User: The target is the HicB-like antitoxin of toxin-antitoxin system domain-containing protein from Paenibacillus.
Target sequence: MSKDIEYYMNLPYTIEITKRNDGDGIYYFARVEELSGCHTDAPTIAEVIAELEEIQRDYLEIKLESGAEIIEPNEDLPSGQIPLRMPKTMHKQLLNAAKKEGVSANQFAVVHLAQALGIPGNTVGEKLKL
Starting binder sequence: EEEEEEEEVRESLLERLEDFIKYLIENSDDEEKVDLKIFYRIFKRYMRRKGDSRRSLRPLLEFAKDFNFDEVEEEIEEVLEEVEAAKREE

This is the structural model for those sequences.
């Protein structure tokens, strides 16, 4: 039996809540630690938790519909996502090189990183199996 | 009046952002497409939020930063700037 939306919604994902106070006043930011991009904010803790649950469900439903990998909590692997900083000129060169190959900058970078790491890579259009 | 004009400007800018996101989804690879579809679903949820546009788009800006979607981040910042400019006009 395949894992469905209820299976994932019942997994023990880590929820982080941060109280913020900036030019917009006091509000609460909440995120699901293991699910990159799964976050929201609200004026109260109760609201941010309720909204995060809705965001999490939307997030997971799209991943399931697309057949994309869903990170489960307590896995020994990192998320596969890192914030990468680079000089602006290098960033422009990356965009231009990816465009010449007809792929996204992310695909270009991942393929070449795989080569540097000695990981067997496929074409840029195929995902690396890591 | 002022509030009505601000709402029309905000709605127009949000429609522009929606169209931009749809364009990116159609022109992205399969991996980016999944992330952009998540972004779009979340964006539509936040379009229903009332109140300050910065608070409404703040989670989307955080999402764009997490995925290094520079073009989306820039478009959201432009939308926010134009909304703020419209608020200053009386």
């Amino acid at each position: 039996m395949s894992k469905d939306i209820e299976y994932y919604m019942n997994l023990p994902y880590t929820i982080e809540i941060t109280k913020r106070n900036d030019g917009d006043g006091i509000y609460y930011f909440a995120r699901v630690e293991e699910l990159s991009g799964c976050h929201t904010d609200a004026p109260t803790i109760a609201e941010v938790i309720a909204e995060l649950e809705e965001i999490q469900r939307d997030y997971l439903e799209i991943k399931l519909e697309s057949g994309a990998e869903i990170i489960e909590p307590n896995e020994d692997l990192p998320s596969g996502q890192i914030p990468l900083r680079m000089p602006k000129t290098m960033h422009k060169q990356l965009l231009n090189a990816a465009k010449k190959e007809g792929v996204s900058a992310n695909q270009f970078a991942v393929v070449h990183l795989a080569q540097a790491l000695g990981i067997p890579g496929n074409t840029v259009g195929e995902k690396l199996k890591l | 009046e002022e509030e009505e004009e601000e709402e029309e400007v905000r709605e127009s800018l949000l429609e522009r952002l929606e169209d931009f996101i749809k364009y990116l989804i159609e022109n992205s690879d399969d991996e980016e497409k999944v992330d952009l579809k998540i972004f779009y679903r979340i964006f539509k949820r936040y379009m229903r939020r009332k109140g300050d546009s910065r608070r409404s788009l703040r989670p989307l800006l955080e999402f764009a930063k997490d995925f290094n979607f520079d073009e989306v981040e820039e478009e959201i910042e432009e939308v926010l700037e134009e909304v703020e400019a419209a608020k200053r006009e009386e």
Structures and binding outcomes here all come out of a model; none of them has been measured. In trial 1, phenylalanine 63 to isoleucine, in the binder's helix 3, is made on the starting design. Is it tolerated without loss of affinity?

Expert: Yes, and predicted affinity even improves, so the mutation is carried into the working design. Phe63 packs against the target's Gly37. Ile63 keeps that contact and adds His39, while binder Asp35 picks up a salt bridge with the target's Lys63. A plausible reason is that the smaller, still greasy side chain settles better beside a glycine.

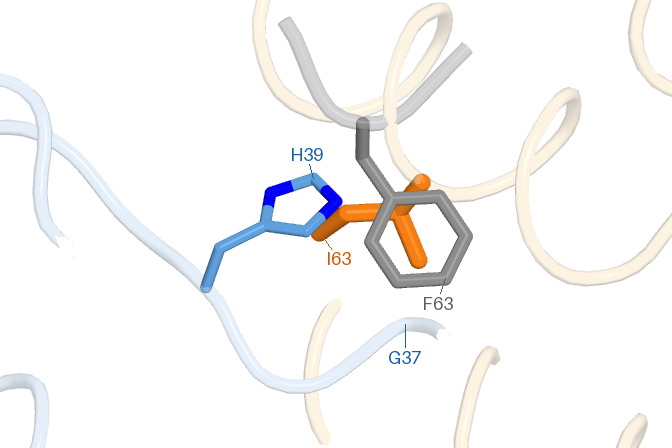
Phenylalanine 63 to isoleucine, with the old side chain in gray, the new one in orange and the target's Gly37 and His39 in blue. The close-ups each come from a single predicted structure, whose polar contacts are dashed; the text goes by what most predictions agree on, which may be fewer bonds.

User: Trial 2 pairs isoleucine 38 to tryptophan with arginine 41 to aspartate, both in helix 2. What consequence does the pair have for binding?

Expert: Binding is predicted to become far weaker, and the working design stays as it was. Ile38 packs on the target's Tyr59, Ile62 and Lys63; Arg41 lies along Asp58 and Ile62 and forms a salt bridge with Asp58. With both changed, the model can no longer place the binder with confidence, so there are no new contacts to read. Asp41 would bring a negative charge towards the negative Asp58, a likely problem, but the bulky Trp38 may share the blame.

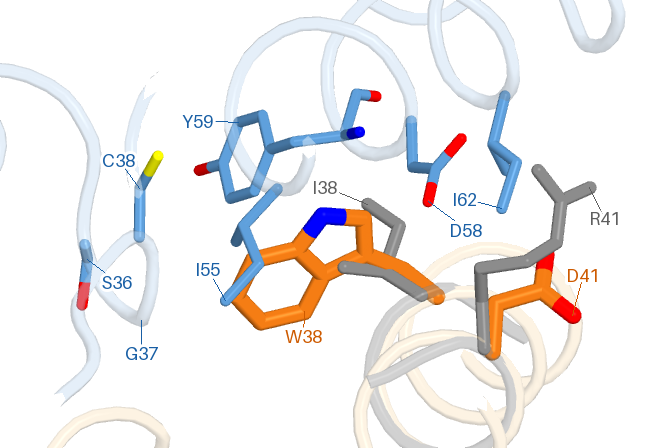
Isoleucine 38 to tryptophan and arginine 41 to aspartate, laid onto the earlier design's pose near the target's Asp58, Tyr59 and Ile62.

User: Trial 3 combines arginine 41 to lysine, in helix 2, with arginine 45 to valine, in the loop that follows. Verdict?

Expert: Detrimental, by prediction, and neither mutation is kept. Lys41 still packs on the target's Asp58 and Ile62 but loses the salt bridge to Asp58. Arg45 forms salt bridges with Glu54 and Asp58 and packs on Glu54 and Ile55; Val45 retains only Ile55. The pose also shifts, costing binder Asp35, Tyr46 and Arg49 their polar contacts with the target. Valine carries no charge to answer the acidic residues, which probably hurts, though the pair doesn't separate the two effects.

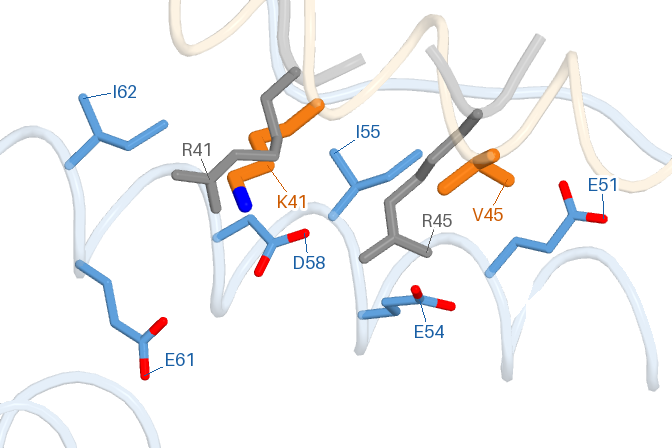
Arginine 41 to lysine and arginine 45 to valine, with the target's Glu51, Glu54, Ile55, Asp58 and Ile62.

User: Trial 4 changes glutamate 62 to arginine in helix 3 and asparagine 68 to serine in the loop after it. Does this variant lose affinity for the target?

Expert: No, predicted affinity is preserved, but with no gain the working design keeps Glu62 and Asn68. Glu62 forms a salt bridge with the target's Arg20. Arg62 sits near that same positive charge, yet it hydrogen-bonds to Tyr27, packs on Phe29 and forms a salt bridge with Asp41. These new contacts may offset the lost pairing. Residue 68 has no steady target contact in either form.

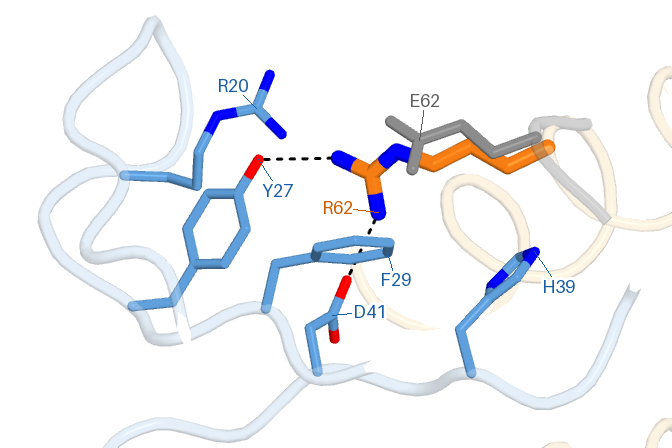
Glutamate 62 to arginine, with the target's Arg20, Tyr27, Phe29, His39 and Asp41.

User: Trial 5 brings aspartate 35 to tyrosine, in helix 2, and proline 59 to methionine, in helix 3. Is the pair tolerated without loss of affinity?

Expert: Yes, and predicted affinity improves by a large margin; both mutations join the working design. Asp35 has a salt bridge with the target's Lys63, which Tyr35 replaces with a hydrogen bond and packing on the same lysine. Pro59 touches only Asp41, whereas Met59 spreads over Tyr27, Phe29 and Asp41. Nearby, binder Arg55 now bridges to Asp22 and packs on Tyr27. The long, greasy methionine probably suits the aromatic surface, but the gain belongs to the pair as tested.

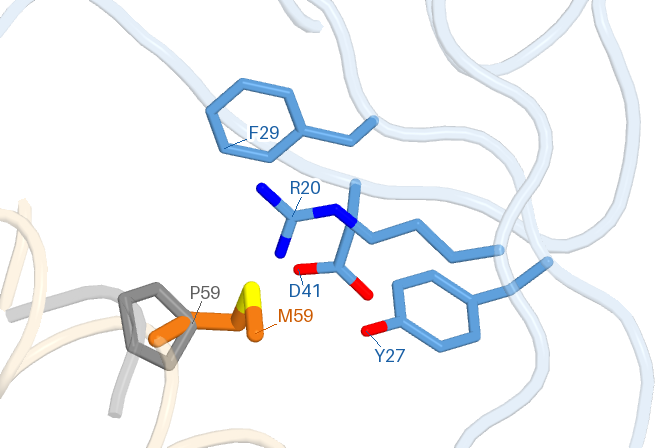
Proline 59 to methionine, with the target's Arg20, Tyr27, Phe29 and Asp41.

User: Trial 6 tries arginine 41 to lysine again, now with tyrosine 46 to proline in the loop. What consequence does it have for binding?

Expert: Binding is predicted to become stronger, and Lys41 and Pro46 are both carried forward. Lys41 keeps the salt bridge and packing at the target's Asp58 but gives up Ile62. Tyr46 loses its hydrogen bond to Asp41, and Pro46 makes no steady contact. Meanwhile, binder Arg45 shifts its salt bridge from Glu54 to Glu51, and Met47 now packs on Ala42 and Glu51. That new packing may compensate, but the contacts don't clearly account for the improvement.

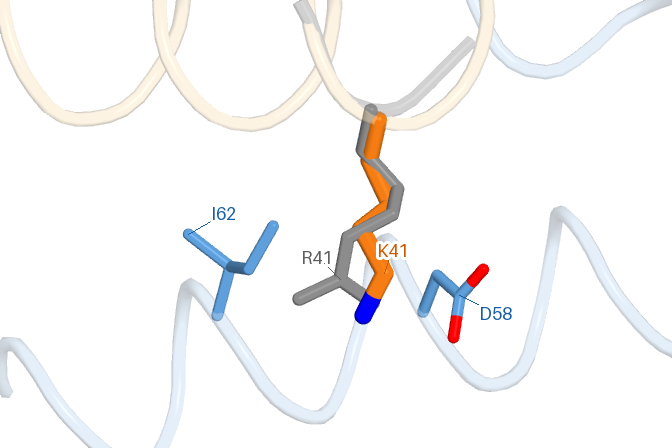
Arginine 41 to lysine, with the target's Asp58 and Ile62.

User: Trial 7 is glutamate 62 to phenylalanine plus phenylalanine 67 to tyrosine, both in helix 3. Verdict?

Expert: Strongly detrimental in the prediction, so both are dropped. Phe62 swaps the salt bridge with the target's Arg20 for packing on Phe29 and His39. Phe67 packs on Gly37 and Tyr59; Tyr67 leaves Tyr59 but packs on Ser36, Gly37 and Leu130 and hydrogen-bonds to the backbone of Ser36. Losing the charge pair is a visible cost, but with so much gained, the contacts don't explain so large a drop.

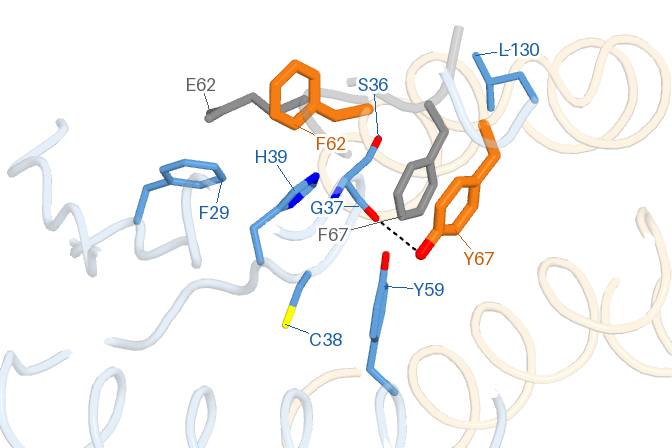
Glutamate 62 to phenylalanine and phenylalanine 67 to tyrosine, with the target's Phe29, Ser36, Gly37, His39, Tyr59 and Leu130.

User: Trial 8 stays at the end of helix 3, with aspartate 66 to threonine and phenylalanine 67 to serine. Does this variant lose affinity?

Expert: Yes, affinity is predicted to fall, and the working design is unchanged. Asp66 hydrogen-bonds to the target's His39 and packs on Gly37; Thr66 merely grazes that area. Phe67 gives up its packing on Gly37 and Tyr59, leaving Ser67 with only a light touch on Gly37. A small, polar serine probably covers this surface poorly, though the threonine could contribute too.

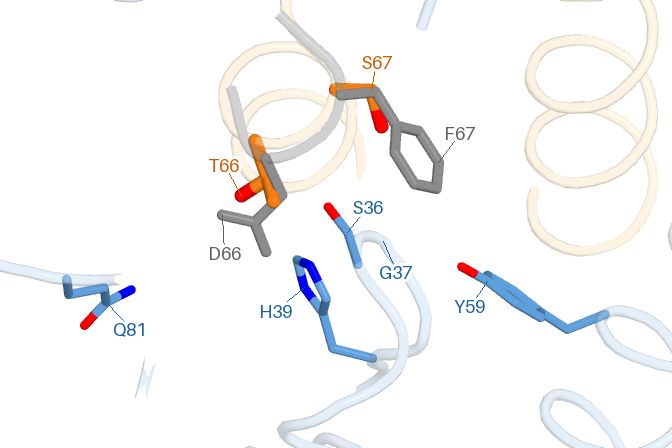
Aspartate 66 to threonine and phenylalanine 67 to serine, with the target's Ser36, Gly37, His39 and Tyr59.

User: Trial 9 places isoleucine at two positions: arginine 45 to isoleucine in the loop and aspartate 66 to isoleucine in helix 3. Is that tolerated without loss of affinity?

Expert: No, a large loss is predicted, and neither isoleucine is kept. Arg45 has a salt bridge with the target's Glu51 and packs on Glu54. Ile45 packs on Glu51, Glu54 and Ile55, but without any charge pairing. Ile66 loses the hydrogen bond to His39 and only skims its surroundings. Binder Met47 also comes away from Ala42 and Glu51. The likeliest weakness is an uncharged side chain among acids, though the two mutations aren't separated.

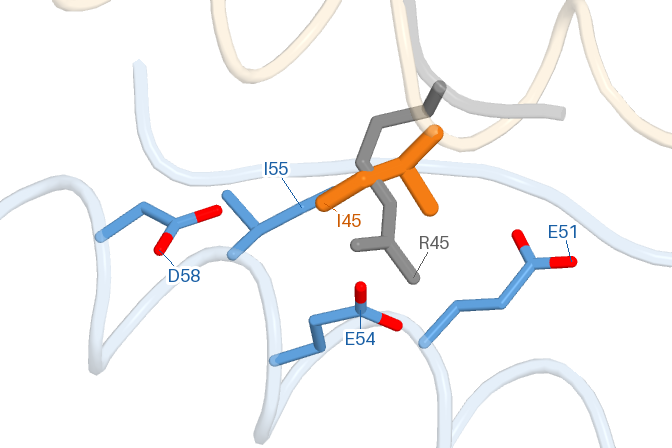
Arginine 45 to isoleucine, with the target's Glu51, Glu54, Ile55 and Asp58.

User: Trial 10 takes arginine 48 to glycine, in the loop, and arginine 54 to glutamate, in helix 3. What consequence for binding?

Expert: Binding is predicted to become much weaker, and both arginines stay. Arg48 forms a salt bridge with the target's Asp41 and hydrogen bonds with Thr40 and the backbone of Asp41; Gly48 has no side chain to replace them. Arg54 pairs with Asp24, and Glu54 in the binder finds no steady partner. Removing one positive charge and reversing another beside target acids plausibly explains the loss, but not how it divides.

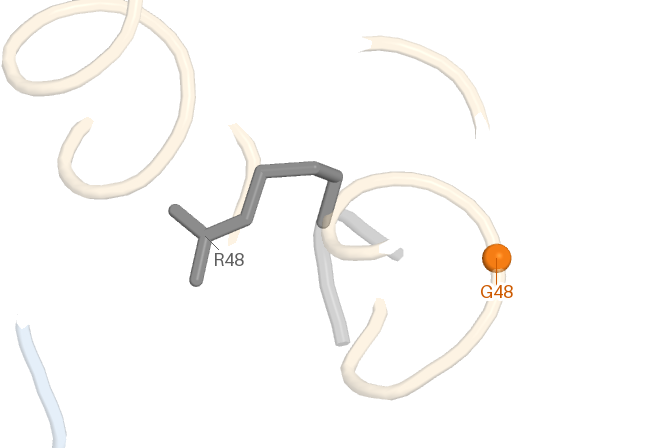
Arginine 48 to glycine, with the old binder laid onto the new pose and no target residue close enough to be drawn.

User: Trial 11 repeats arginine 54 to glutamate but makes arginine 48 to lysine, which keeps the charge. Verdict?

Expert: Still strongly detrimental by prediction, and not adopted. Despite its positive charge, Lys48 makes no steady target contact, so everything Arg48 has at Thr40 and Asp41 is gone. Glu54 again lacks the salt bridge to Asp24. Because both trials include the charge reversal at 54, that mutation may be the main fault, and lysine at 48 can't be judged by itself.

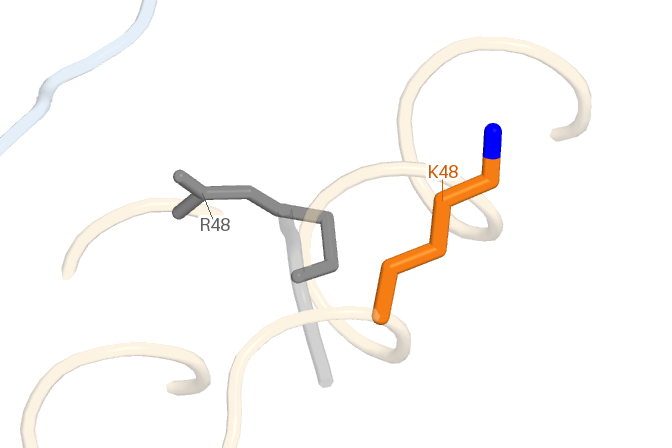
Arginine 48 to lysine, with the old binder laid onto the new pose and no target residue close enough to be drawn.

User: Trial 12 is a single mutation, arginine 45 to glutamine. Does the variant lose affinity?

Expert: Yes, and the predicted loss is large, so Arg45 remains. Gln45 hydrogen-bonds to the target's Glu51 and packs on Ile55, but the salt bridge with Glu51 and the packing on Glu54 disappear. Binder Lys41 also loses its salt bridge to Asp58, and Met47 its packing on Ala42. With nothing else mutated, the drop traces to this position: glutamine is polar but neutral, probably a poor substitute for a positive charge here.

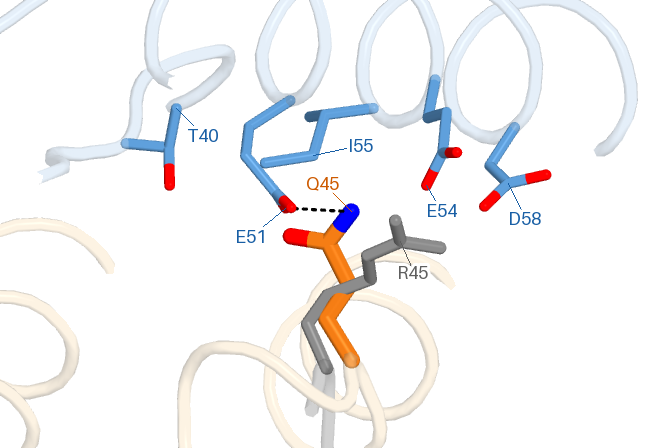
Arginine 45 to glutamine, with the target's Thr40, Glu51, Glu54, Ile55 and Asp58.

User: Trial 13 returns to the end of helix 3, with aspartate 66 to leucine and phenylalanine 67 to threonine. Is this tolerated?

Expert: No, affinity is predicted to drop sharply, and the working design stands. Leu66 loses the hydrogen bond to the target's His39 and only brushes the residues around it. Thr67 no longer packs on Gly37 and Tyr59, keeping just a faint contact with Ser36. As with serine, a small polar side chain at 67 likely leaves the surface undercovered, but leucine at 66 may also do harm.

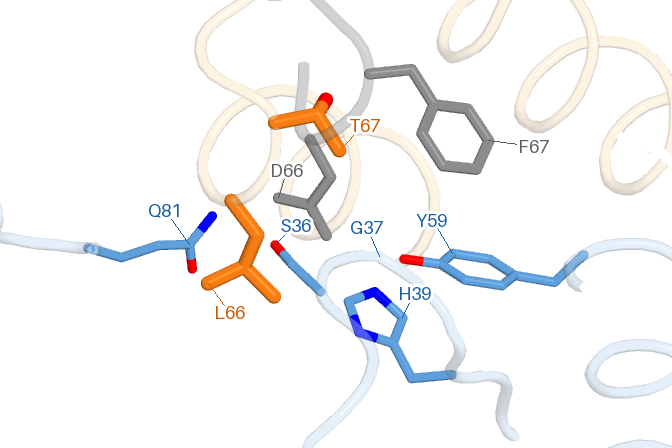
Aspartate 66 to leucine and phenylalanine 67 to threonine, with the target's Ser36, Gly37, His39 and Tyr59.

User: Trial 14 has phenylalanine 67 to leucine, with phenylalanine 69 to leucine in the loop beyond. What consequence does this have?

Expert: Binding is predicted to become stronger, and both leucines enter the working design. Leu67 still packs on the target's Gly37 but lets go of Tyr59. Residue 69 has no steady target contact before or after. Lys41 loses its salt bridge to Asp58, and Asp66 its packing on Gly37. Leucine does keep a greasy side chain at 67, but the listed contacts shrink, so they don't explain the gain.

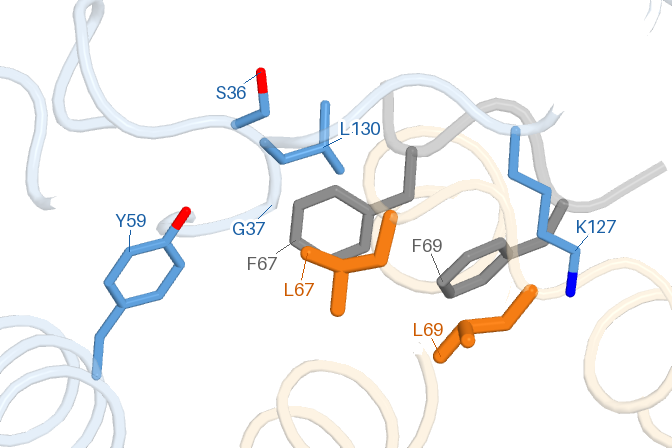
Phenylalanine 67 to leucine and phenylalanine 69 to leucine, with the target's Ser36, Gly37, Tyr59, Lys127 and Leu130.

User: Trial 15 joins arginine 58 to lysine with aspartate 66 to alanine, both in helix 3. Verdict?

Expert: Neutral by prediction, so the working design keeps Arg58 and Asp66. Arg58 only grazes the target's Asp22, and Lys58 has no steady contact. Ala66 gives up the hydrogen bond to His39, but the backbone of binder Ile63 now makes one to the same histidine, which may cover the loss.

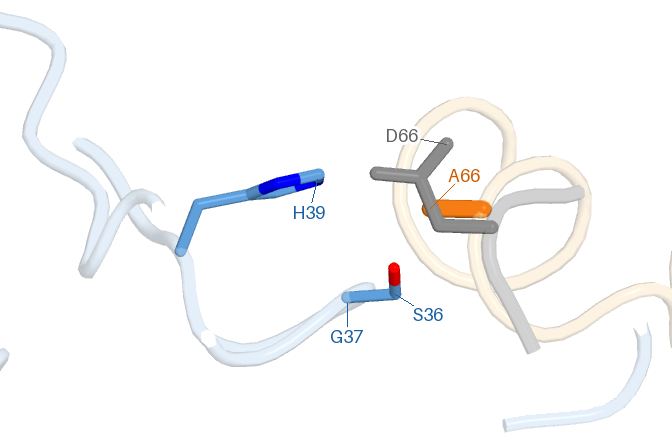
Aspartate 66 to alanine, with the target's Ser36, Gly37 and His39.

User: Trial 16 keeps aspartate 66 to alanine but pairs it with asparagine 27 to arginine in helix 1. Does it lose affinity?

Expert: No, predicted affinity is preserved, and again nothing is carried forward. Residue 27 has no steady target contact as either asparagine or arginine. At 66 the exchange repeats: the side chain's hydrogen bond to His39 goes, and Ile63's backbone supplies another, this time while Ile63 loses its packing on Gly37.

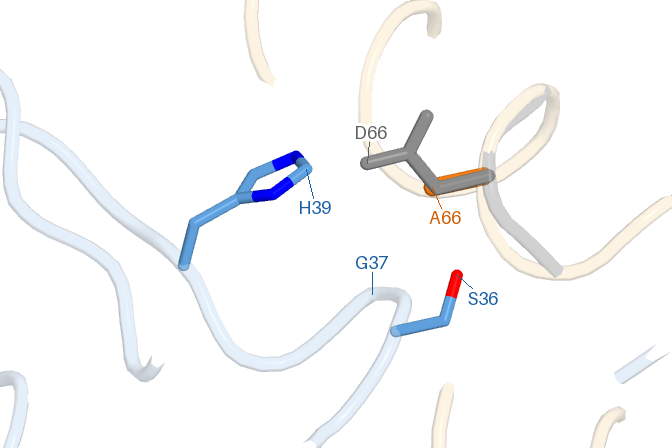
Aspartate 66 to alanine in the second pairing, with the target's Ser36, Gly37 and His39.

User: Which design stands as the overall best, and what does this target want from a binder?

Expert: The best is the working design from trial 14, predicted to bind far better than the start. It carries Tyr35, Lys41, Pro46, Met59, Ile63, Leu67 and Leu69.
Final binder sequence: EEEEEEEEVRESLLERLEDFIKYLIENSDDEEKVYLKIFYKIFKRPMRRKGDSRRSLRMLLEIAKDLNLDEVEEEIEEVLEEVEAAKREE

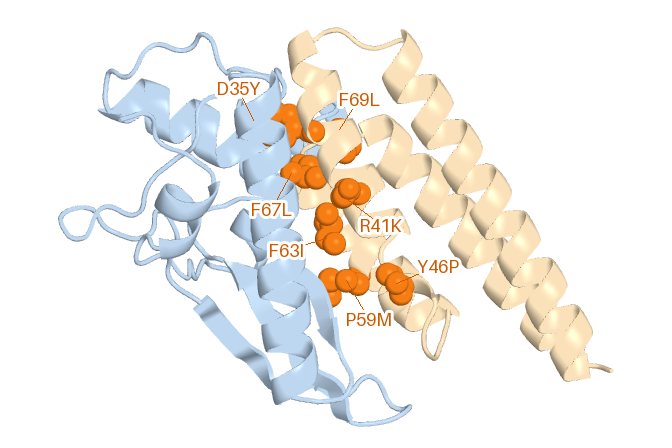
The whole final complex, with the target in pale blue, the binder in pale orange and the side chains that differ from the start as orange spheres.

The predictions favor positive charge facing the target's acids. Arg45, by Glu51 and Glu54, is the clearest case: glutamine alone costs much, and valine and isoleucine both appear in losing pairs. Arg48 at Asp41 and Arg54 at Asp24 look worth keeping, though they were only changed together. At 41, lysine can work beside Asp58; aspartate is best avoided, though it was tested only alongside Trp38.

Elsewhere, fitted greasy contacts are favored. Isoleucine at 63, by Gly37 and His39, is supported by itself. Met59 over Phe29 and its neighbors, and Tyr35 at Lys63, are supported as a pair. At 67, leucine is the favored choice, while serine, threonine and tyrosine all sit in losing pairs. Glu62 can keep its bridge to Arg20; arginine there looks neutral, and phenylalanine is suspect. Asp66's hydrogen bond to His39 seems dispensable when alanine replaces it, but threonine, isoleucine and leucine come only in losing combinations. Positions without steady contact, such as 27 and 68, offer little evidence of leverage.